The starting design is a 72-residue helical minibinder modelled against a peptidase from Enterococcus.

Target sequence: MKQLFLSASFVDAKKQFTEYIKTVSQEKTVTFIPAASLVEEVTFYVDDALALFKELGFVIDILDLTVAAPEEIATTLQKNNFIYISGGNTFYLLDILKKSGAFALILQHIADGKIYVGESAGSVIAAESIDYIAEMDDKSKAPIASSYPGLNLVPFAIVPHYQAEYFAESAETILHKYQADYALIPLKNEQVMIVDGAHTEIR

Starting binder: GDEERKELAEELFERLKEEFEEEDPEYEELYEGVEADEFREYYVRYLRRPKMGVNLKSYFKFALKQFRELKK

Computed backbone of the complex, before any changes:
């Protein structure tokens, strides 16, 4: 049974995450994957996410998918009860997840009951396809492909940062352009999509 | 911490301002009547806060447009 906590801005959902971890009764151990952020110059949101996990008492293993050996990826994911994927560029994230071998392992661990926590790109990647996010994320950060299949964990597609200042125009463009092709779910910075098996809830 | 974020924001401002002046055709229009030191202080404060990942060039232009609206 899959358990997903999908946010736009993780620290803005601190209240919801604090309550969520009480309900899942898992040891506070997390594989922290900042890969999406590695092609961005300003990454304060990643430091803030890390600080929040520390504040909440998590034991954190930062997993750098650009250098980690396959055995380290497998061992770290096996050890921890939570998987966090940061914000950043979703196209780069998809590419590095596939190149590192983490893509298949993450899917296996979620299927085995580990808790997935996504922020921005980390929430977008849960969709069947991420092509729609090109209005927000620079596609050129990854090799050009004919298609961009995501993790396919959910039948919908998160449009993050809904009505946030800088992102408001691109979010509306996505909604207008892709509403016929995707089950789009706009998500404000202070909102989360919680998935528990087939059950979904926005908080 | 905050001091490191401020230093990075100051460095990014100088680079992005130069790039905007050289590359963007709207430079003269958007900078018309803008007090340079005031906008610099606004941008550095705005970028220092925890924010989502952004395209830095388009974000700089957005911040300048926002600053102009605040001064109207």
């Amino acid at each position: 049974m899959k358990q997903l906590f999908l946010s736009a801005s993780f620290v803005d959902a601190k209240k919801q995450f604090t309550e969520y971890i009480k309900t899942v009764s898992q040891e506070k151990t997390v594989t922290f994957i900042p890969a999406a952020s590695l092609v961005e110059e300003v990454t304060f949101y990643v430091d803030d996410a890390l600080a929040l996990f520390k504040e909440l008492g998590f034991v954190i293993d930062i997993l750098d998918l650009t250098v980690a050996a396959p055995e380290e990826i497998a061992t770290t994911l096996q050890k921890n009860n939570f998987i966090y994927i940061s914000g950043g560029n979703t196209f780069y994230l998809l590419d590095i997840l596939k190149k590192s071998g983490a893509f298949a392992l993450i899917l296996q661990h979620i299927a085995d009951g580990k808790i997935y926590v996504g922020e921005s790109a980390g929430s977008v990647i849960a969709a069947e396809s991420i092509d729609y996010i090109a209005e927000m994320d620079d596609k050129s950060k990854a090799p050009i492909a004919s298609s961009y299949p995501g993790l396919n964990l959910v039948p919908f597609a998160i449009v993050p940062h809904y009505q946030a200042e800088y992102f408001a125009e691109s979010a509306e463009t996505i909604l207008h352009k892709y509403q016929a092709d995707y089950a789009l779910i706009p998500l404000k910075n202070e909102q989360v999509m919680i998935v528990d098996g087939a059950h979904t809830e926005i908080r | 911490g905050d001091e490191e974020r401020k230093e990075l924001a100051e460095e990014l401002f100088e680079r992005l301002k130069e790039e905007f002046e050289e590359e963007d055709p709207e430079y003269e229009e958007l900078y018309e009547g803008v007090e340079a030191d005031e906008f610099r202080e606004y941008y550095v404060r705005y970028l220092r806060r925890p924010k989502m990942g952004v395209n830095l060039k388009s974000y700089f232009k957005f911040a300048l447009k926002q600053f102009r609206e605040l001064k109207k």

Nothing here has been tested at the bench: all structures and effects on binding are computed predictions.

In binder helix 1, Arg5 and Leu8 lie against target Phe44, while Arg5 and Arg15 form salt bridges with target Asp48 and Glu41, respectively. In helix 3, Tyr46 hydrogen-bonds to target Glu165 and Leu47 meets target Val42. The following loop sets Met52 against target Ser9, His161 and Phe167, and Val54 against target Tyr166 and Phe167. In helix 4, Leu56 covers target Glu41 and Val42, and Ser58, Tyr59 and Phe62 gather around target Tyr166.

## Lys51Thr

Binder Lys51, in the loop, only grazes target Tyr45. Changing it to threonine has no net effect on predicted binding, so the starting sequence remains the working design. Thr51 brushes target Val42 and Tyr45, and binder Met52 gains contact with target Ser120, apparently to little benefit.

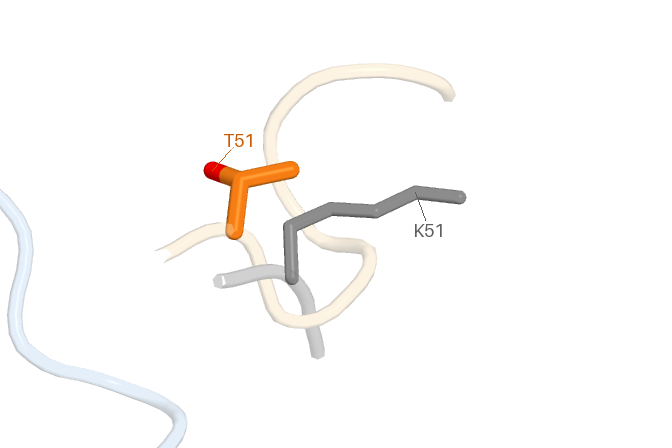
Lys51Thr, with the old side chain gray and the new one orange; target residues, blue in close-ups, are too distant to appear here. Each close-up shows one of several predicted models, with close polar atoms joined by dashes; the discussion ignores those that don't recur across predictions.

## Arg15Tyr

Binder Arg15 pairs with target Glu41 from helix 1. For predicted binding, tyrosine is a large step backward. The mutant cannot be placed reliably on the target. A neutral ring cannot replace the salt bridge, which probably helps anchor the helix.

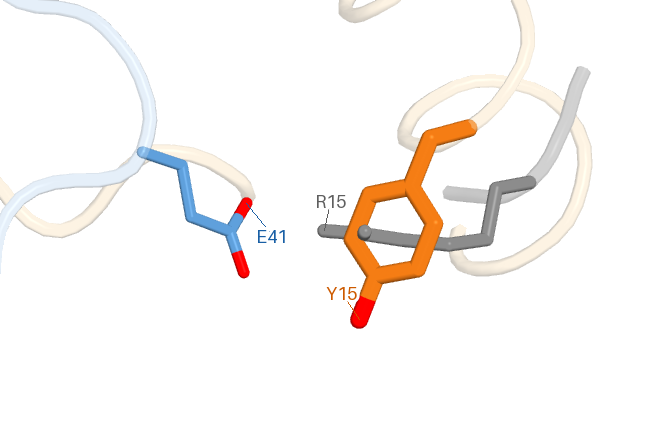
Arg15Tyr beside target Glu41.

## Val54Gly

Binder Val54 rests against the rings of target Tyr166 and Phe167. Modelling glycine here suggests far poorer binding, and no dependable arrangement of the complex emerges. Losing the side chain likely empties a hydrophobic contact and loosens the loop.

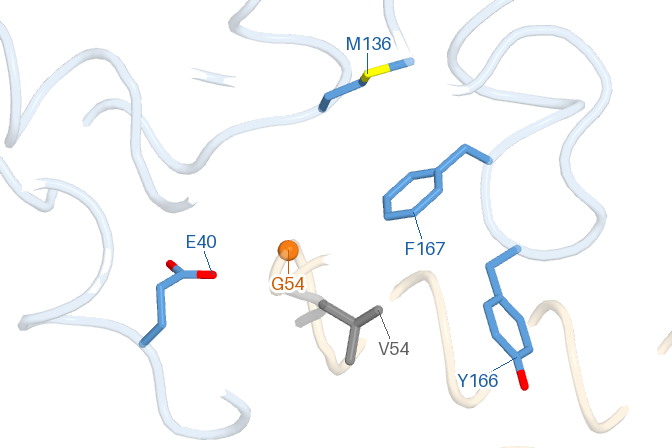
Val54Gly with target Glu40, Met136, Tyr166 and Phe167.

## Asn55Asp

Binder Asn55, just before helix 4, makes glancing contact with target Tyr166. The computed effect of aspartate is neutral, and asparagine stays. Asp55 keeps the same faint contact, so its similar shape seems to serve despite the added charge.

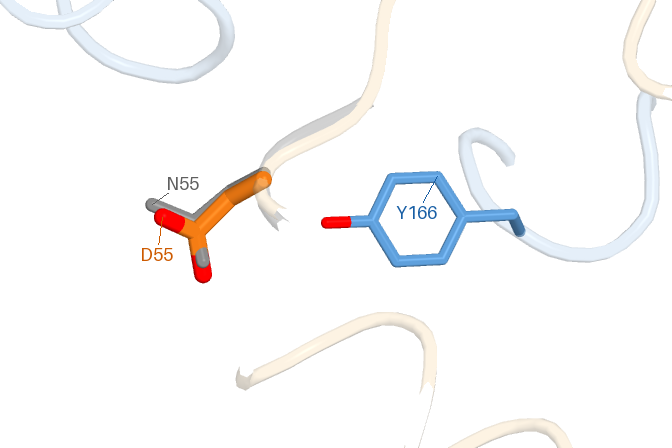
Asn55Asp beside target Tyr166.

## Asn55Val

The same asparagine at the edge of target Tyr166 now becomes valine. This mutation is predicted to be strongly destabilizing for binding, leaving the binder's placement uncertain. The faint contact hardly explains that. Asparagine and aspartate can both cap a helix and support tight turns, so branched, nonpolar valine may disturb the local backbone.

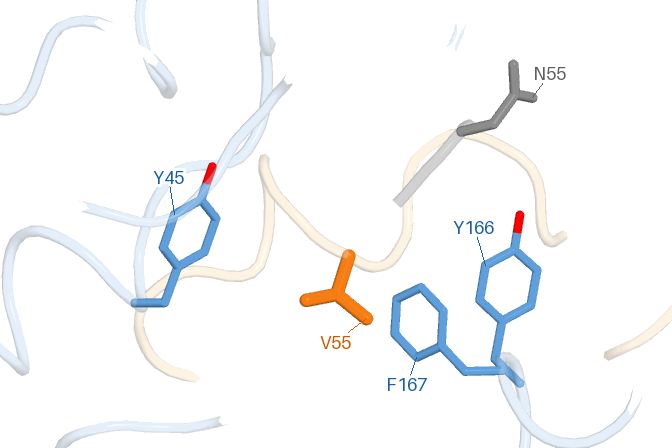
Asn55Val, overlaid on the earlier design's pose, with target Tyr45, Tyr166 and Phe167.

## Pro50Ser

Binder Pro50, in the loop, lightly touches target Phe44. The serine mutant shows improved binding in the model and becomes the working design. Ser50 touches Phe44 just as lightly, but binder Arg5 gains a hydrogen bond to that residue's backbone. Removing proline's constraint may let the binder settle more comfortably.

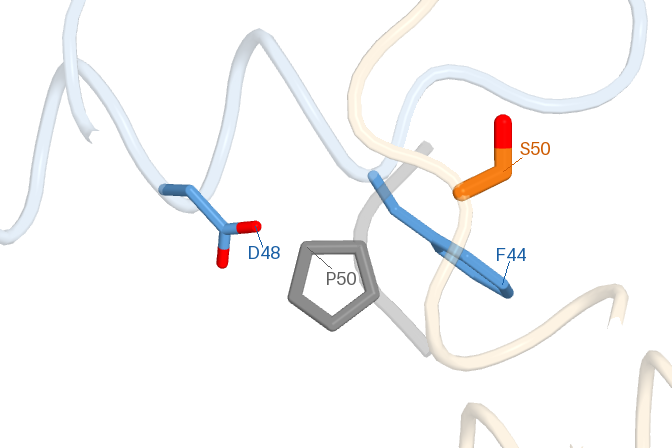
Pro50Ser with target Phe44 and Asp48.

## Glu35Asp

Binder Glu35 sits in another loop, without lasting target contact. Shortening it to aspartate leaves predicted binding about the same, and the mutation is not kept. Asp35 also stays clear of the target. The bond from binder Arg5 to the target Phe44 backbone disappears, suggesting that it matters little alone.

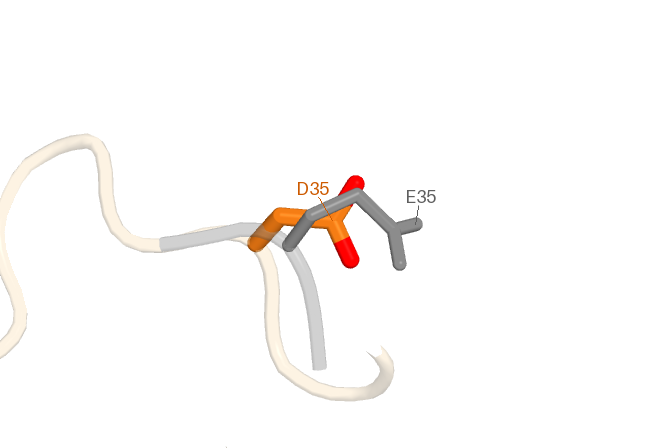
Glu35Asp, with no target residue near enough to draw.

## Phe39Leu

Binder Phe39, in helix 3, has no persistent contact with the target. In computed binding, leucine is a step back from the working design. Leu39 makes no steady contact either, yet two hydrogen bonds vanish: binder Arg5 to the target Phe44 backbone, and binder Gln66 to target Glu165. The larger ring may brace the helices that present these residues.

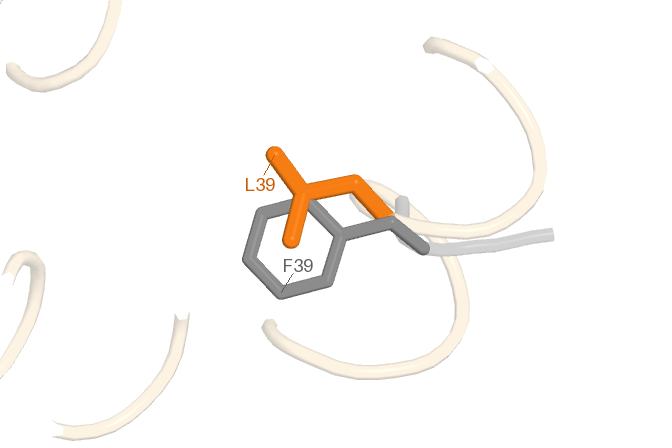
Phe39Leu, with no target residue within drawing range.

## Tyr46Glu

Binder Tyr46, initially hydrogen-bonded to target Glu165, only skims it in the working design. Modelling glutamate suggests better binding, and Pro50Ser/Tyr46Glu is carried forward. Glu46 has no stable target partner. Binder Met52 gains contact with target Ala164, while binder Arg5 loses its bond to the target Phe44 backbone. The loop may seat better, but the contacts do not clearly explain the gain.

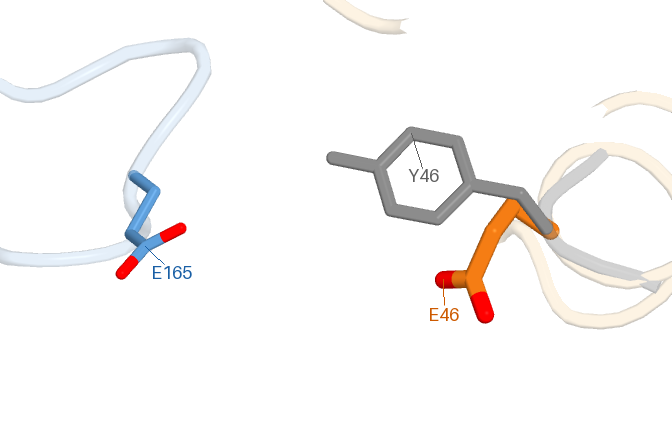
Tyr46Glu near target Glu165.

## Ser58Trp

Binder Ser58, in helix 4, hydrogen-bonds to target Tyr166. Against the working design, tryptophan brings a reduction in expected binding. Trp58 leans on Tyr166 instead of bonding to it. Hydrogen bonds from the binder's Asn55 backbone to target Tyr166 and from binder Gln66 to target Glu165 also go. The bulky ring probably disrupts a close polar fit.

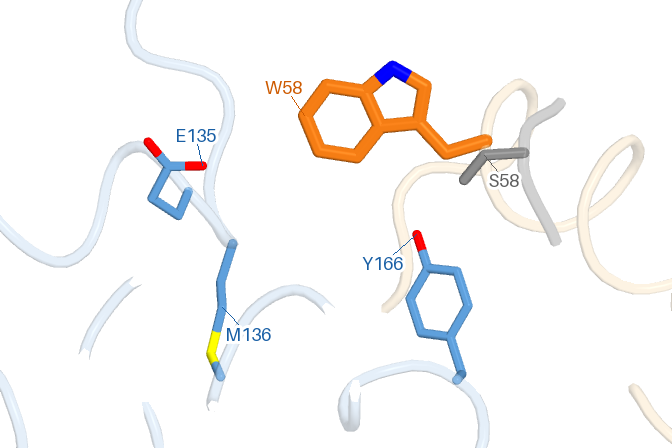
Ser58Trp with target Glu135, Met136 and Tyr166.

## Met52Ile

Binder Met52 now nestles among target His161, Ala164 and Phe167. The predicted verdict on isoleucine is that it destabilizes binding. Ile52 retains His161 and Phe167 but loses Ala164, and binder Lys51 no longer rests against target Asp12. Methionine's longer, flexible chain likely fits this site better than a branched one.

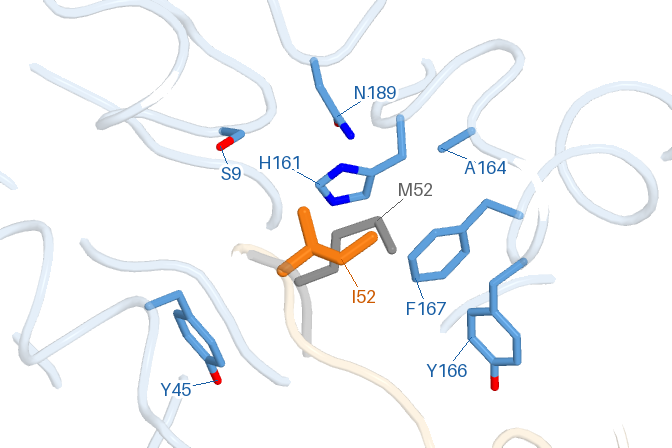
Met52Ile among target residues including His161, Ala164 and Phe167.

## Gly53Ser

Binder Gly53 makes only marginal contact with target Glu40, Tyr45 and Phe167. The serine mutant shows improved predicted binding, making Pro50Ser/Tyr46Glu/Gly53Ser the working design. Ser53 hydrogen-bonds to target Glu40 and fits against target Tyr45 and Gly88. Its small side chain appears to fill spare room while offering the carboxylate a hydroxyl partner.

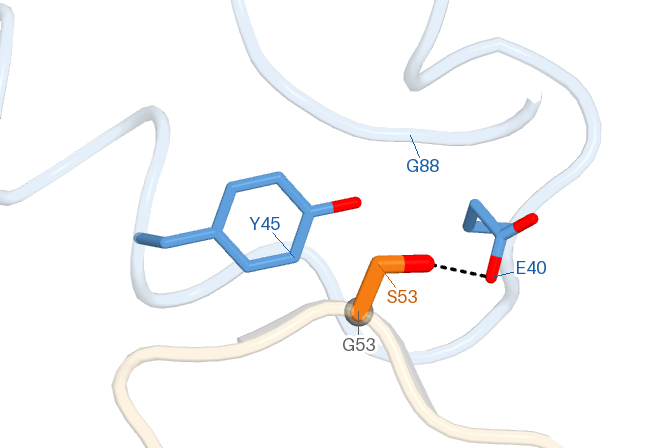
Gly53Ser with target Glu40, Tyr45 and Gly88.

## Leu12Glu

Binder Leu12, in helix 1, just reaches target Glu41 and Val42. Changing it to glutamate severely impairs modelled binding, and no trustworthy bound position is found. The new charge may repel Glu41, or losing leucine may weaken the binder's own packing.

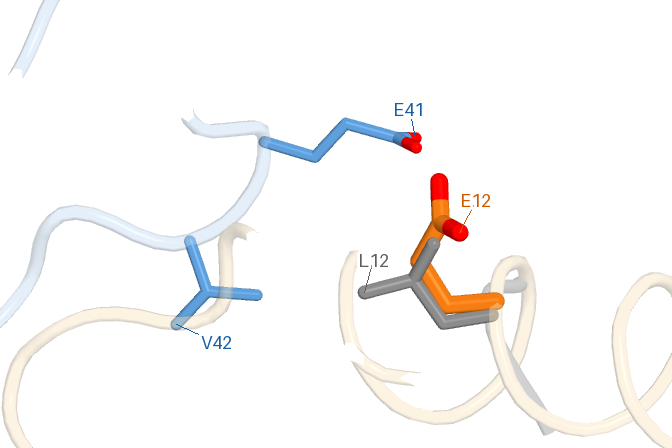
Leu12Glu, overlaid on the earlier design's pose, with target Glu41 and Val42.

## Lys51His

In the working design, binder Lys51 lies against target Asp12 and forms a salt bridge with it. Histidine is neither a gain nor a loss for predicted binding, so lysine stays. His51 contacts target Val11 instead, which may offset the lost charge pair.

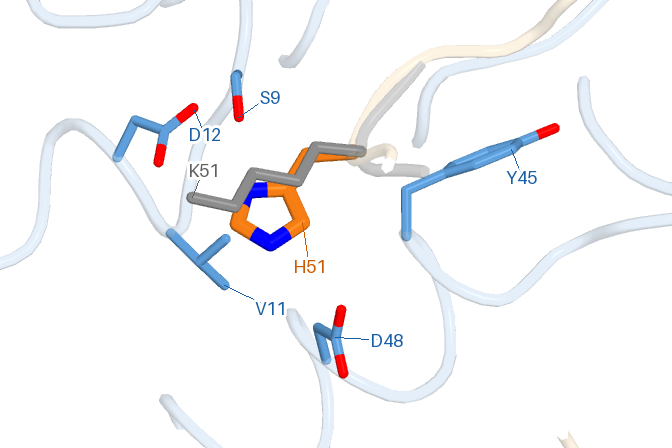
Lys51His with target Ser9, Val11, Asp12, Tyr45 and Asp48.

## Lys51Arg

Binder Lys51, still paired with target Asp12, becomes arginine. Modelling suggests essentially unchanged binding, and the working design stands. Arg51 keeps the salt bridge and shifts its packing to target Val11. Together with the threonine and histidine results, this points to a tolerant position.

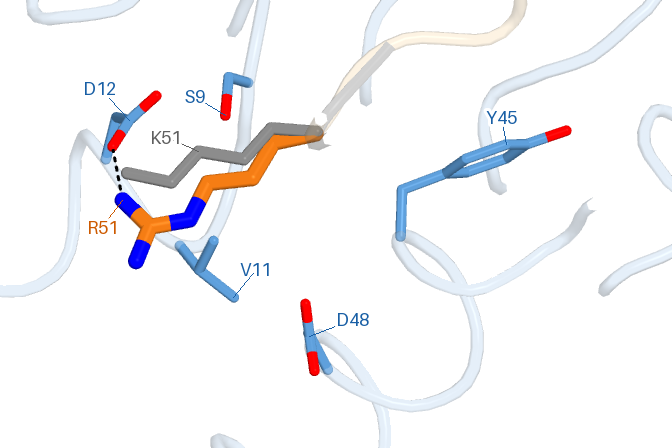
Lys51Arg with target Ser9, Val11, Asp12, Tyr45 and Asp48.

## The resulting design

The best design is Tyr46Glu/Pro50Ser/Gly53Ser. It is predicted to bind far better than the start, with a confidently modelled interface.

Final binder: GDEERKELAEELFERLKEEFEEEDPEYEELYEGVEADEFREYYVRELRRSKMSVNLKSYFKFALKQFRELKK

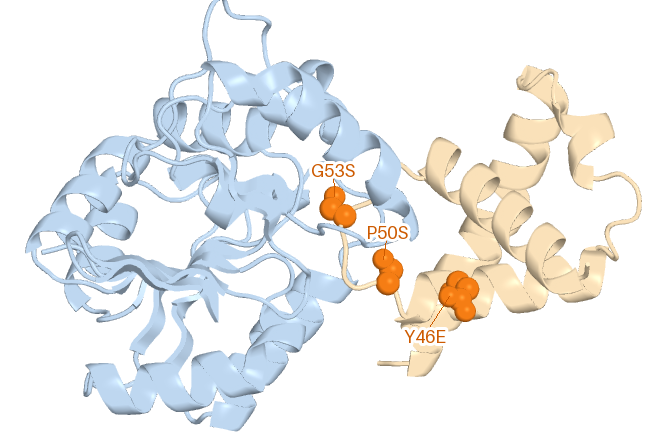
The whole final complex, with the target pale blue, the binder pale orange and the side chains that differ from the start as orange spheres.

## What this target favors

The predictions favor a binder loop fitted closely to the target's aromatic residues. That means flexible methionine at 52 against target His161, Ala164 and Phe167, a small hydrogen-bond donor at 53 between target Glu40 and Tyr45, and a hydrophobic side chain at 54 against target Tyr166 and Phe167. Beside Tyr166, they prefer small, polar serine at binder position 58 and asparagine or aspartate at 55.

Near target Glu41, they favor keeping the binder's positive Arg15 and nonpolar Leu12. Binder Arg5, Leu8, Leu47, Leu56, Tyr59, Phe62 and Gln66 also carry the modelled interface, though none is varied here. Ser50, Glu46 and Phe39 in the binder are preferred, probably for indirect reasons, while position 51 accepts several side chains.

The predictions argue most strongly against removing the charge at binder position 15, stripping the side chain from 54, or placing valine at 55 or glutamate at 12. They also disfavor tryptophan at 58, isoleucine at 52 and leucine at 39. A residue with little target contact is not necessarily free to change.